# A minibinder at the loops of a Pseudogymnoascus PPPDE protein

The most distinctive residue of this site was a loop valine, around which side chains from two binder helices gathered. It belonged to the target, a PPPDE domain-containing protein from Pseudogymnoascus, and the binder was a helical miniprotein of 77 residues. All structures here were computed, and every effect on binding was a prediction drawn from the modelled interface, with nothing measured.

Target sequence, possibly a single domain: MSYTVYTAEYLGSPNHVGLFVETSSDGSGQIYHVVGTILNGMIYENKLGKKPEDSVSFVPGSKKVVGRIGQADMGKLDSLCRSIPPPARQVMLNGSRIDPSKPLRRCGEWVEEVKTAARSNGLIYQ

Starting binder: DDEDDEEEIEFLLEGKNMQAVAFLIAHGQGPLVERALRRARRRMKRAKSLAEKREALQRFIREMEREARRVKRRLRQ

Structure prediction before any mutation:
Amino acid sequence: MSYTVYTAEYLGSPNHVGLFVETSSDGSGQIYHVVGTILNGMIYENKLGKKPEDSVSFVPGSKKVVGRIGQADMGKLDSLCRSIPPPARQVMLNGSRIDPSKPLRRCGEWVEEVKTAARSNGLIYQ
Amino acid sequence: DDEDDEEEIEFLLEGKNMQAVAFLIAHGQGPLVERALRRARRRMKRAKSLAEKREALQRFIREMEREARRVKRRLRQ
């Protein structure tokens, strides 16, 4: 049994990105994402989520297919996510960048790293 | 419904997705954030569609970003 994997965006500043695995016929499933800010540092969270389109904060049109995952591989995806460090603190209290020479790394960048690793490992296919 | 809406507002208030809110709270602007949050909650309570609820959140976000930029400018002077 396999599930469809998406990325979805949610309103924020900047917009939030999560990796969503649809596990139910009603469109609900599991979200894999990092939460927090680059002012305080971010943490990984894996939780049940409702259909992205039903969330008040969902950005219409932002749900994009990434591929498929086998039901038996869901735990491996969680382990992979835990192996990729969440974005650290990157701005000082006054809002200035700690290292102006580095691009910022937020939830979108973390999700892309997870996608790349999951495809390389054969966890997400198609 | 109303419980899901409150959870999403509290998520924004906790700063999980809102750097501007976290910044404002860190700079003593908690009362300003609380007033803006009360306005957003009222708009969401009156909203008749998901799209109107999203607009209330977008307005809150734009307000917090504007206020955060104002504070940042003062710190540079």
């Amino acid at each position: 049994m396999s599930y469809t994997v998406y990325t979805a965006e949610y309103l924020g500043s900047p917009n939030h990105v999560g990796l969503f695995v649809e596990t139910s016929s009603d469109g609900s499933g599991q979200i894999y994402h990092v939460v927090g800010t680059i002012l305080n540092g971010m943490i990984y969270e894996n939780k049940l989520g409702k259909k992205p389109e039903d969330s008040v904060s969902f950005v219409p049109g932002s749900k994009k297919v990434v591929g498929r995952i086998g039901q038996a591989d869901m735990g491996k995806l969680d382990s992979l996510c835990r192996s990729i460090p969440p974005p650290a603190r990157q701005v000082m209290l006054n809002g200035s960048r700690i290292d102006p020479s580095k691009p910022l790394r937020r939830c979108g960048e973390w999700v892309e790293e997870v996608k790349t690793a999951a495809r390389s490992n054969g966890l997400i296919y198609q | 419904d109303d419980e899901d809406d409150e959870e999403e507002i509290e998520f924004l208030l906790e700063g999980k997705n809102m750097q501007a809110v976290a910044f404002l709270i860190a700079h003593g602007q908690g009362p300003l954030v609380e007033r803006a949050l009360r306005r957003a909650r009222r708009r969401m309570k009156r909203a008749k569609s998901l799209a109107e609820k999203r607009e209330a959140l977008q307005r809150f976000i734009r307000e917090m970003e504007r206020e955060a930029r104002r504070v940042k400018r003062r710190l540079r002077q």

That valine, target Val56, lay against binder Glu8 from helix 1 and binder Leu50, Lys53, Arg54 and Leu57 from helix 4. Each round made replacements in the working design, the best binder up to that point.

## The central loop and helix 2

Round 1 changed binder Asn17 to Ser, in the loop after helix 1, and Phe23 to His, in helix 2. In the model, the pair left binding no better or worse. Ser17 kept the backbone hydrogen bond to target Ser13 but gave up contact with target His16, and His23 lost the phenylalanine's packing against target Asn94. Neither original side chain seemed essential, and the starting binder remained the working design.

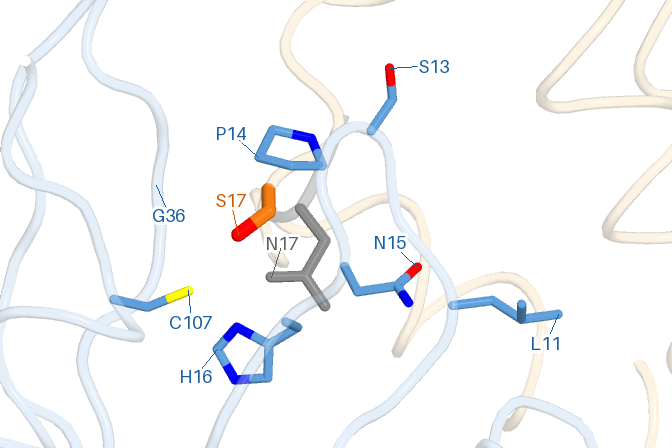
Binder Asn17 to Ser, with the old side chain gray, the new one orange, and target residues including Ser13, Pro14 and His16 blue. Throughout, dashed lines are the polar contacts of just the one model drawn; the text follows the consensus of the predictions, so the two can differ.

In round 2, binder Ala22 to His in helix 2 was predicted to harm binding. The alanine had only grazed the target, whereas histidine lay against target Thr37 and hydrogen-bonded to target Asn40. The binder's loop meanwhile lost hydrogen bonds to target Gly36 and His16. The ring may have been awkward to accommodate, but the contacts gave no clear cause, and alanine stayed.

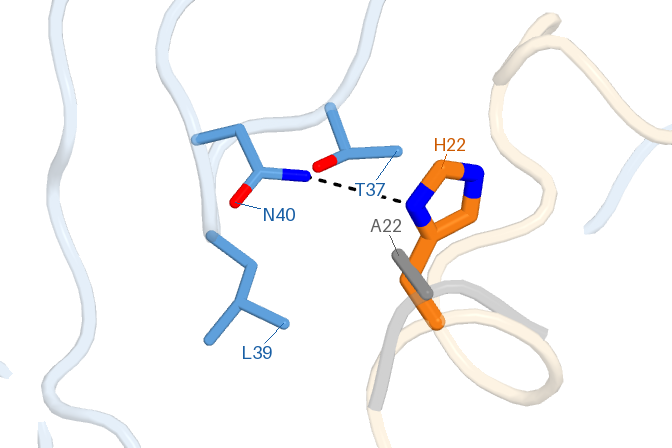
Binder Ala22 to His beside target Thr37, Leu39 and Asn40.

## Around target Val56

Round 3's variant, binder Leu57 to Asn in helix 4, was dropped for far worse predicted binding. Leucine had rested against target Val56 and Ser57, and with asparagine the binder could not be placed reliably. A polar amide was probably a poor substitute for a hydrocarbon in a spot sheltered from water.

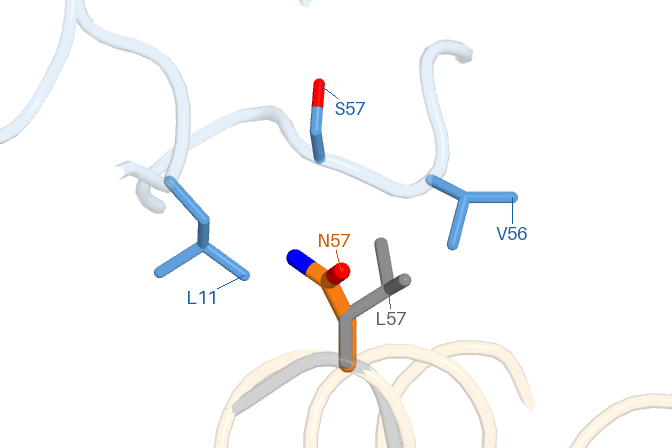
Binder Leu57 to Asn, overlaid on the earlier pose, with target Leu11, Val56 and Ser57.

Following binder Asp5 to Glu and Arg54 to Lys in round 4, predicted binding was sharply reduced. No convincing complex emerged. Asp5, in helix 1, had scarcely reached the target, but Arg54 had hydrogen-bonded to the backbone of target Glu53, Ser55, Val56 and Phe58. Lysine keeps the charge without arginine's broad fan of hydrogen-bond donors, which made it the likelier culprit, although the replacements were not separated.

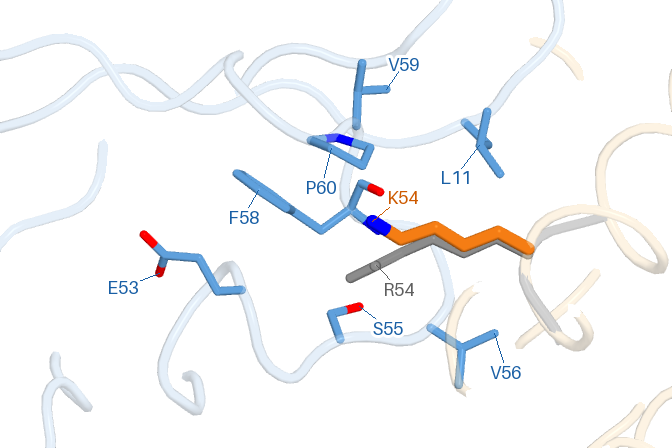
Binder Arg54 to Lys, overlaid on the earlier pose, with target Glu53, Ser55, Val56 and Phe58.

Round 5 shortened binder Glu8 to Asp, and the computed change in binding was negligible. Aspartate still hydrogen-bonded to target Ser55 and the backbone of target Val56, but lost the bonds to target Ser57 and the packing against the valine. Binder Met44 now touched that valine, perhaps compensating. The working design kept glutamate.

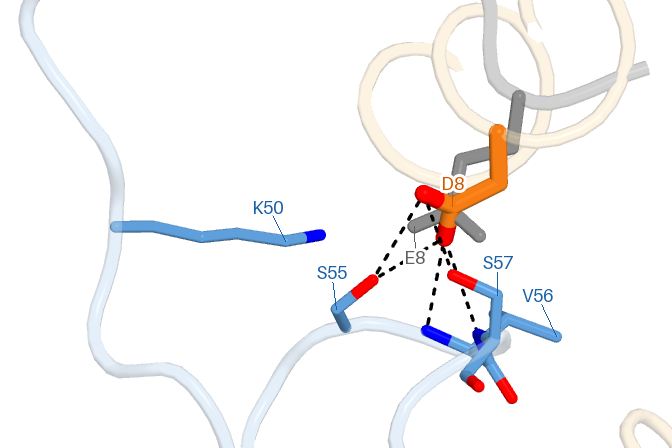
Binder Glu8 to Asp near target Lys50, Ser55, Val56 and Ser57.

## Across the binder's helices

As far as predicted binding went, round 6's binder Ala26 to Pro was severely detrimental. Alanine had only brushed target Leu93; proline made no consistent contact, and the binder docked differently. Proline lacks the amide hydrogen that a helix needs, so distortion of helix 2 was a plausible cause.

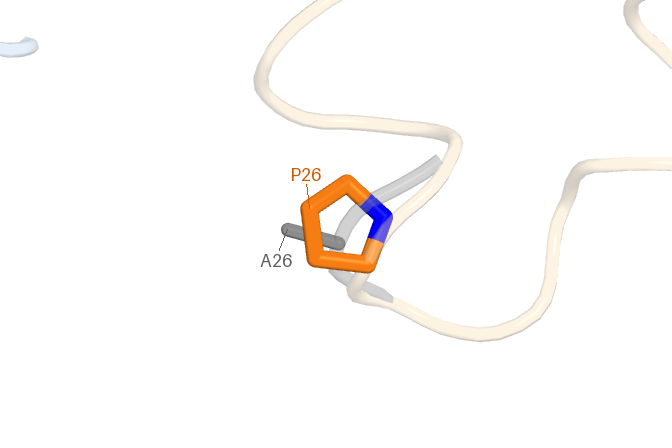
Binder Ala26 to Pro, with the old binder superimposed on the new pose.

Round 7 changed binder Glu10 to Met and Leu12 to Phe, both in helix 1, and in the model the binder appeared far worse at binding. It found no dependable docking position. Glu10 had made no lasting target contact and Leu12 had just reached target Leu11, so lost contacts explained little. Either new side chain might have disturbed the binder's own packing.

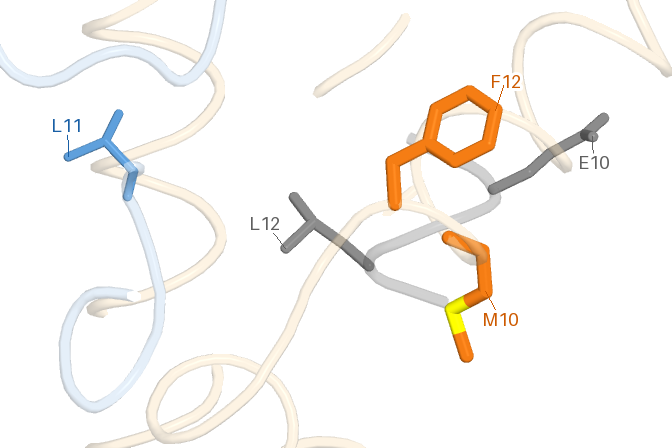
Binder Leu12 to Phe and Glu10 to Met, overlaid on the earlier pose, with target Leu11.

In round 8, binder Gln19 to Met with Leu57 to Tyr was predicted to be very harmful. Gln19, in helix 2, had lain against target Thr37 and Ile38, and the variant's placement was too uncertain to assign new contacts. Tyrosine may have been too large for the leucine's place beside target Val56, though the methionine could also have contributed.

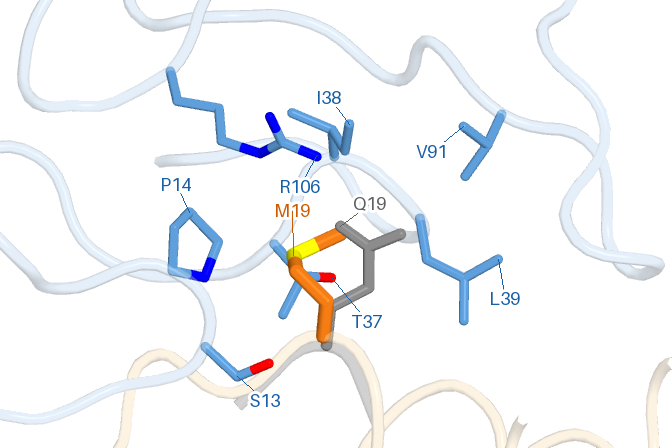
Binder Gln19 to Met, overlaid on the earlier pose, with target Thr37, Ile38 and Arg106.

Round 9's variant, binder Asp5 to Leu with Lys72 to Asn, brought neither gain nor loss in predicted binding and was set aside. Both positions were peripheral: Leu5 made no regular contact, and Asn72 in helix 4 skimmed target Asn94 much as lysine had. The binder's loop lost the same hydrogen bonds as in round 2, suggesting that those losses alone had not caused that decline.

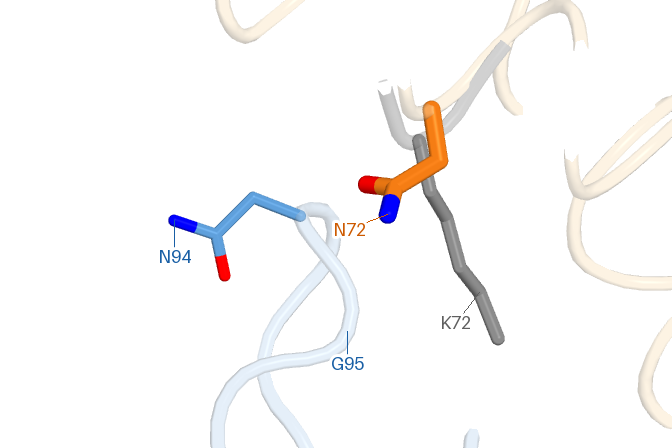
Binder Lys72 to Asn near target Asn94 and Gly95.

## The face of helix 4

Following binder Leu57 to Phe and Glu65 to Ala in round 10, modelled binding fell steeply. The complex was poorly defined. Alanine could not supply glutamate's hydrogen bond to target Ser13, and phenylalanine may have crowded target Val56. The blame could not be divided, but every variant lacking binder Leu57 had fared badly.

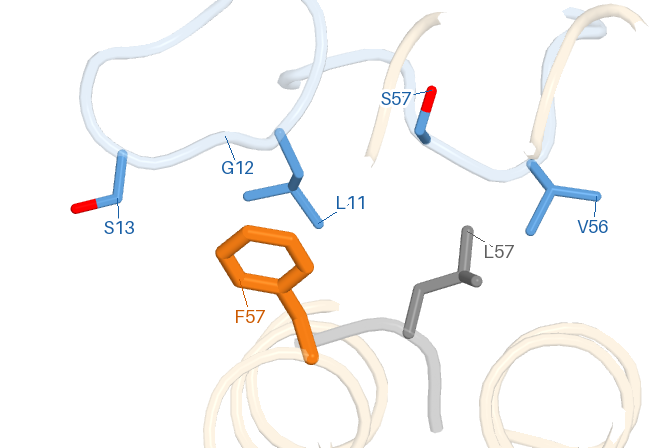
Binder Leu57 to Phe with target Leu11, Val56 and Ser57.

For round 11, binder Arg54 to Met with Gln58 to Val, the computed change in binding was a large decrease. Val58 touched target Leu11 as glutamine had, and Met54 lay against target Leu11 and Pro60. The arginine's hydrogen bonds to the target backbone were gone, however, which suggested that hydrophobic packing could not stand in for them.

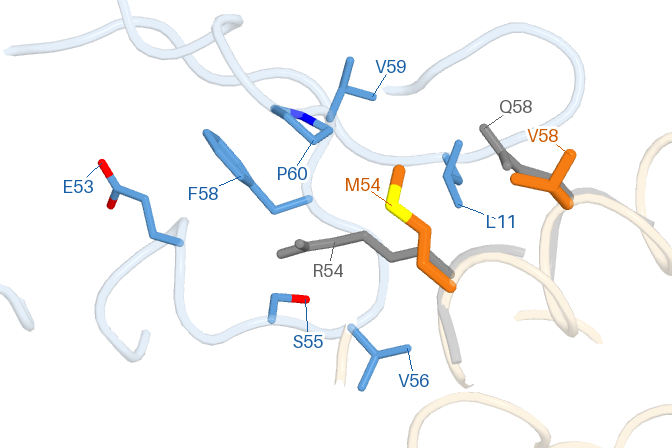
Binder Arg54 to Met and Gln58 to Val with target Leu11, Val56, Phe58 and Pro60.

Round 12 changed binder Arg54 to Glu alone, which was strongly detrimental to predicted binding. No trustworthy pose remained. A carboxylate cannot donate hydrogen bonds to backbone carbonyls and would probably be repelled by target Glu53. This single replacement supported what rounds 4 and 11 had implied about the arginine.

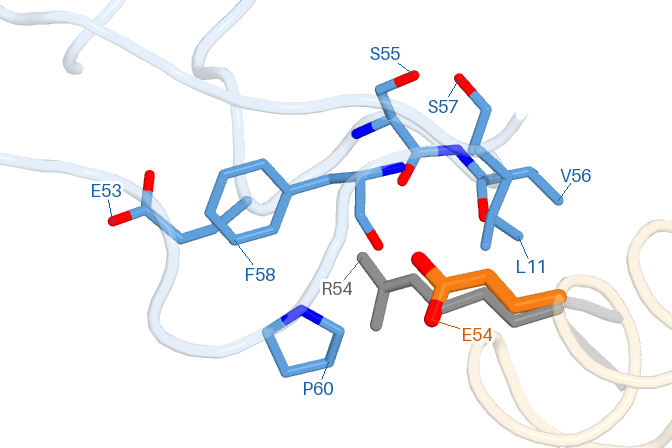
Binder Arg54 to Glu, overlaid on the earlier pose, with target Glu53, Ser55, Val56 and Phe58.

## The central loop and the helices around it

In round 13, binder Asn17 to Asp appeared to leave the modelled binder far worse at binding. Asparagine had hydrogen-bonded to target Ser13 and His16, while the aspartate variant could not be docked with confidence. Since serine had been tolerated in round 1, the trouble probably came from putting a negative charge here more than from losing the amide.

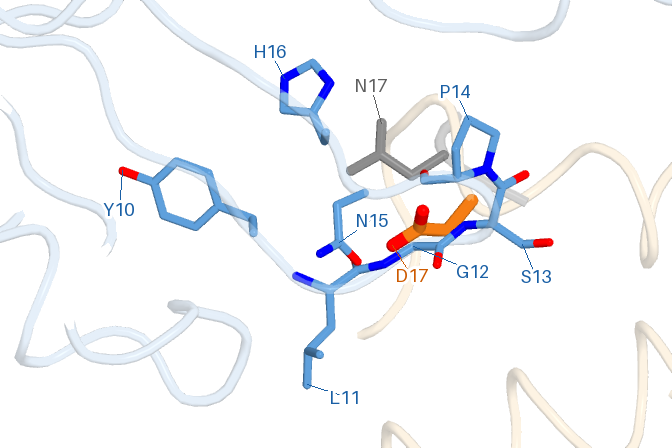
Binder Asn17 to Asp, overlaid on the earlier pose, with target Ser13, Pro14, Asn15 and His16.

Round 14's binder Lys53 to Val, in helix 4, was predicted to do serious harm to binding. The long lysine had lain against target Val56, which the short replacement hardly reached. The binder shifted, and its Asn17 lost hold of target Ser13 and His16. Lysine's aliphatic stem may therefore have helped seat the whole binder.

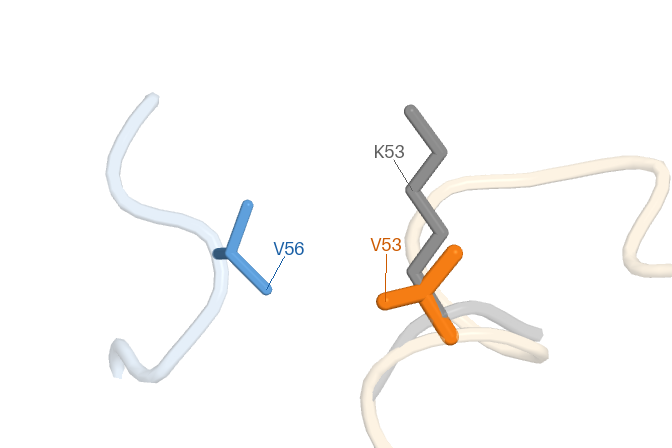
Binder Lys53 to Val beside target Val56.

Round 15's variant, binder Phe11 to Glu in helix 1 with Lys16 to Ser in the loop, was predicted to bind better and became the working design. Phe11 had leaned on target Val35, whereas Glu11 only approached target Lys50 and Ser55. Ser16 gave up lysine's salt bridge to target Glu45 and backbone bond to target Gly36, but hydrogen-bonded to target His16 and nestled against target Val35, Met42 and Cys107. A small polar residue may have let the loop sit closer, though neither replacement was tested alone.

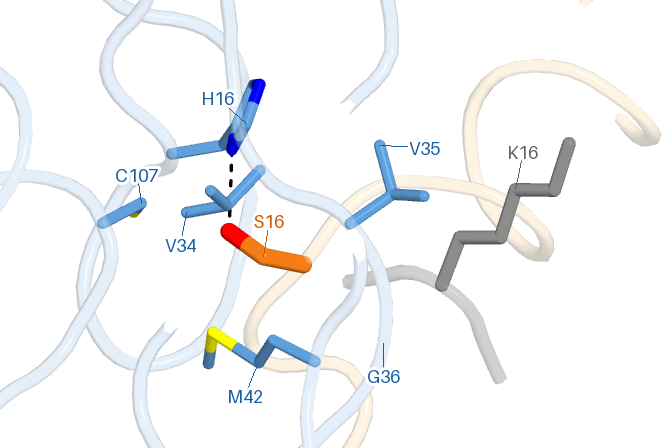
Binder Lys16 to Ser, with the old binder superimposed on the new pose, among target His16, Val35, Met42 and Cys107.

Following binder Gln19 to Asp in round 16, predicted binding was enhanced over that new working design, and the replacement was kept. Glutamine's packing against target Ile38 gave way to a salt bridge with target Arg106, which also gained a hydrogen bond with binder Asn17. These polar links apparently outweighed some lost packing against target Met42 and Ser13.

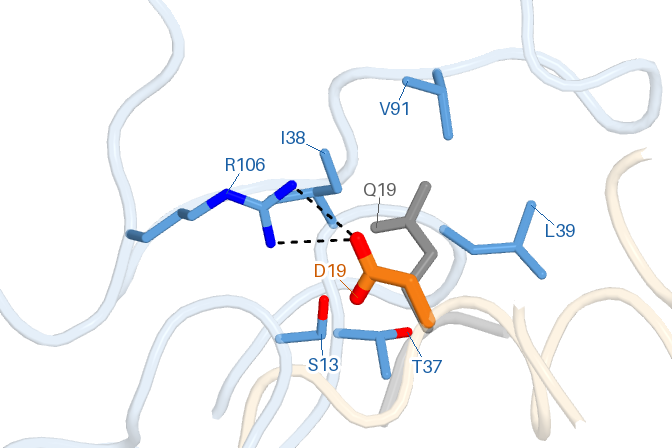
Binder Gln19 to Asp with target Thr37, Ile38 and Arg106.

## The whole interface

The best design carried Phe11 to Glu, Lys16 to Ser and Gln19 to Asp. It was predicted to bind far better than the starting binder, with a confidently modelled interface.

Final binder: DDEDDEEEIEELLEGSNMDAVAFLIAHGQGPLVERALRRARRRMKRAKSLAEKREALQRFIREMEREARRVKRRLRQ

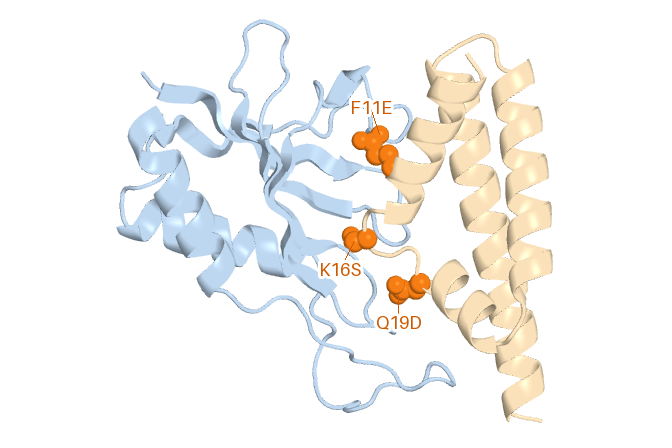
The final complex, with the target pale blue, the binder pale orange and the side chains changed from the start as orange spheres.

Around target Val56, the predictions favored an arginine at binder position 54 to hydrogen-bond to the target backbone, a leucine at 57 and a long side chain such as lysine at 53. Either acid served at binder position 8. Toward target His16 and Arg106, they favored a neutral polar residue at binder position 17, an aspartate at 19 and a small serine at 16. That serine was tested only alongside binder Glu11, which hydrogen-bonded to target Ser55 in the final model.

The predictions argued against replacing binder Arg54, even with lysine, and against polar or aromatic residues at binder position 57, although some of that evidence came from paired replacements. They also disfavored aspartate at binder position 17, histidine at 22, proline at 26, and methionine at 10 combined with phenylalanine at 12.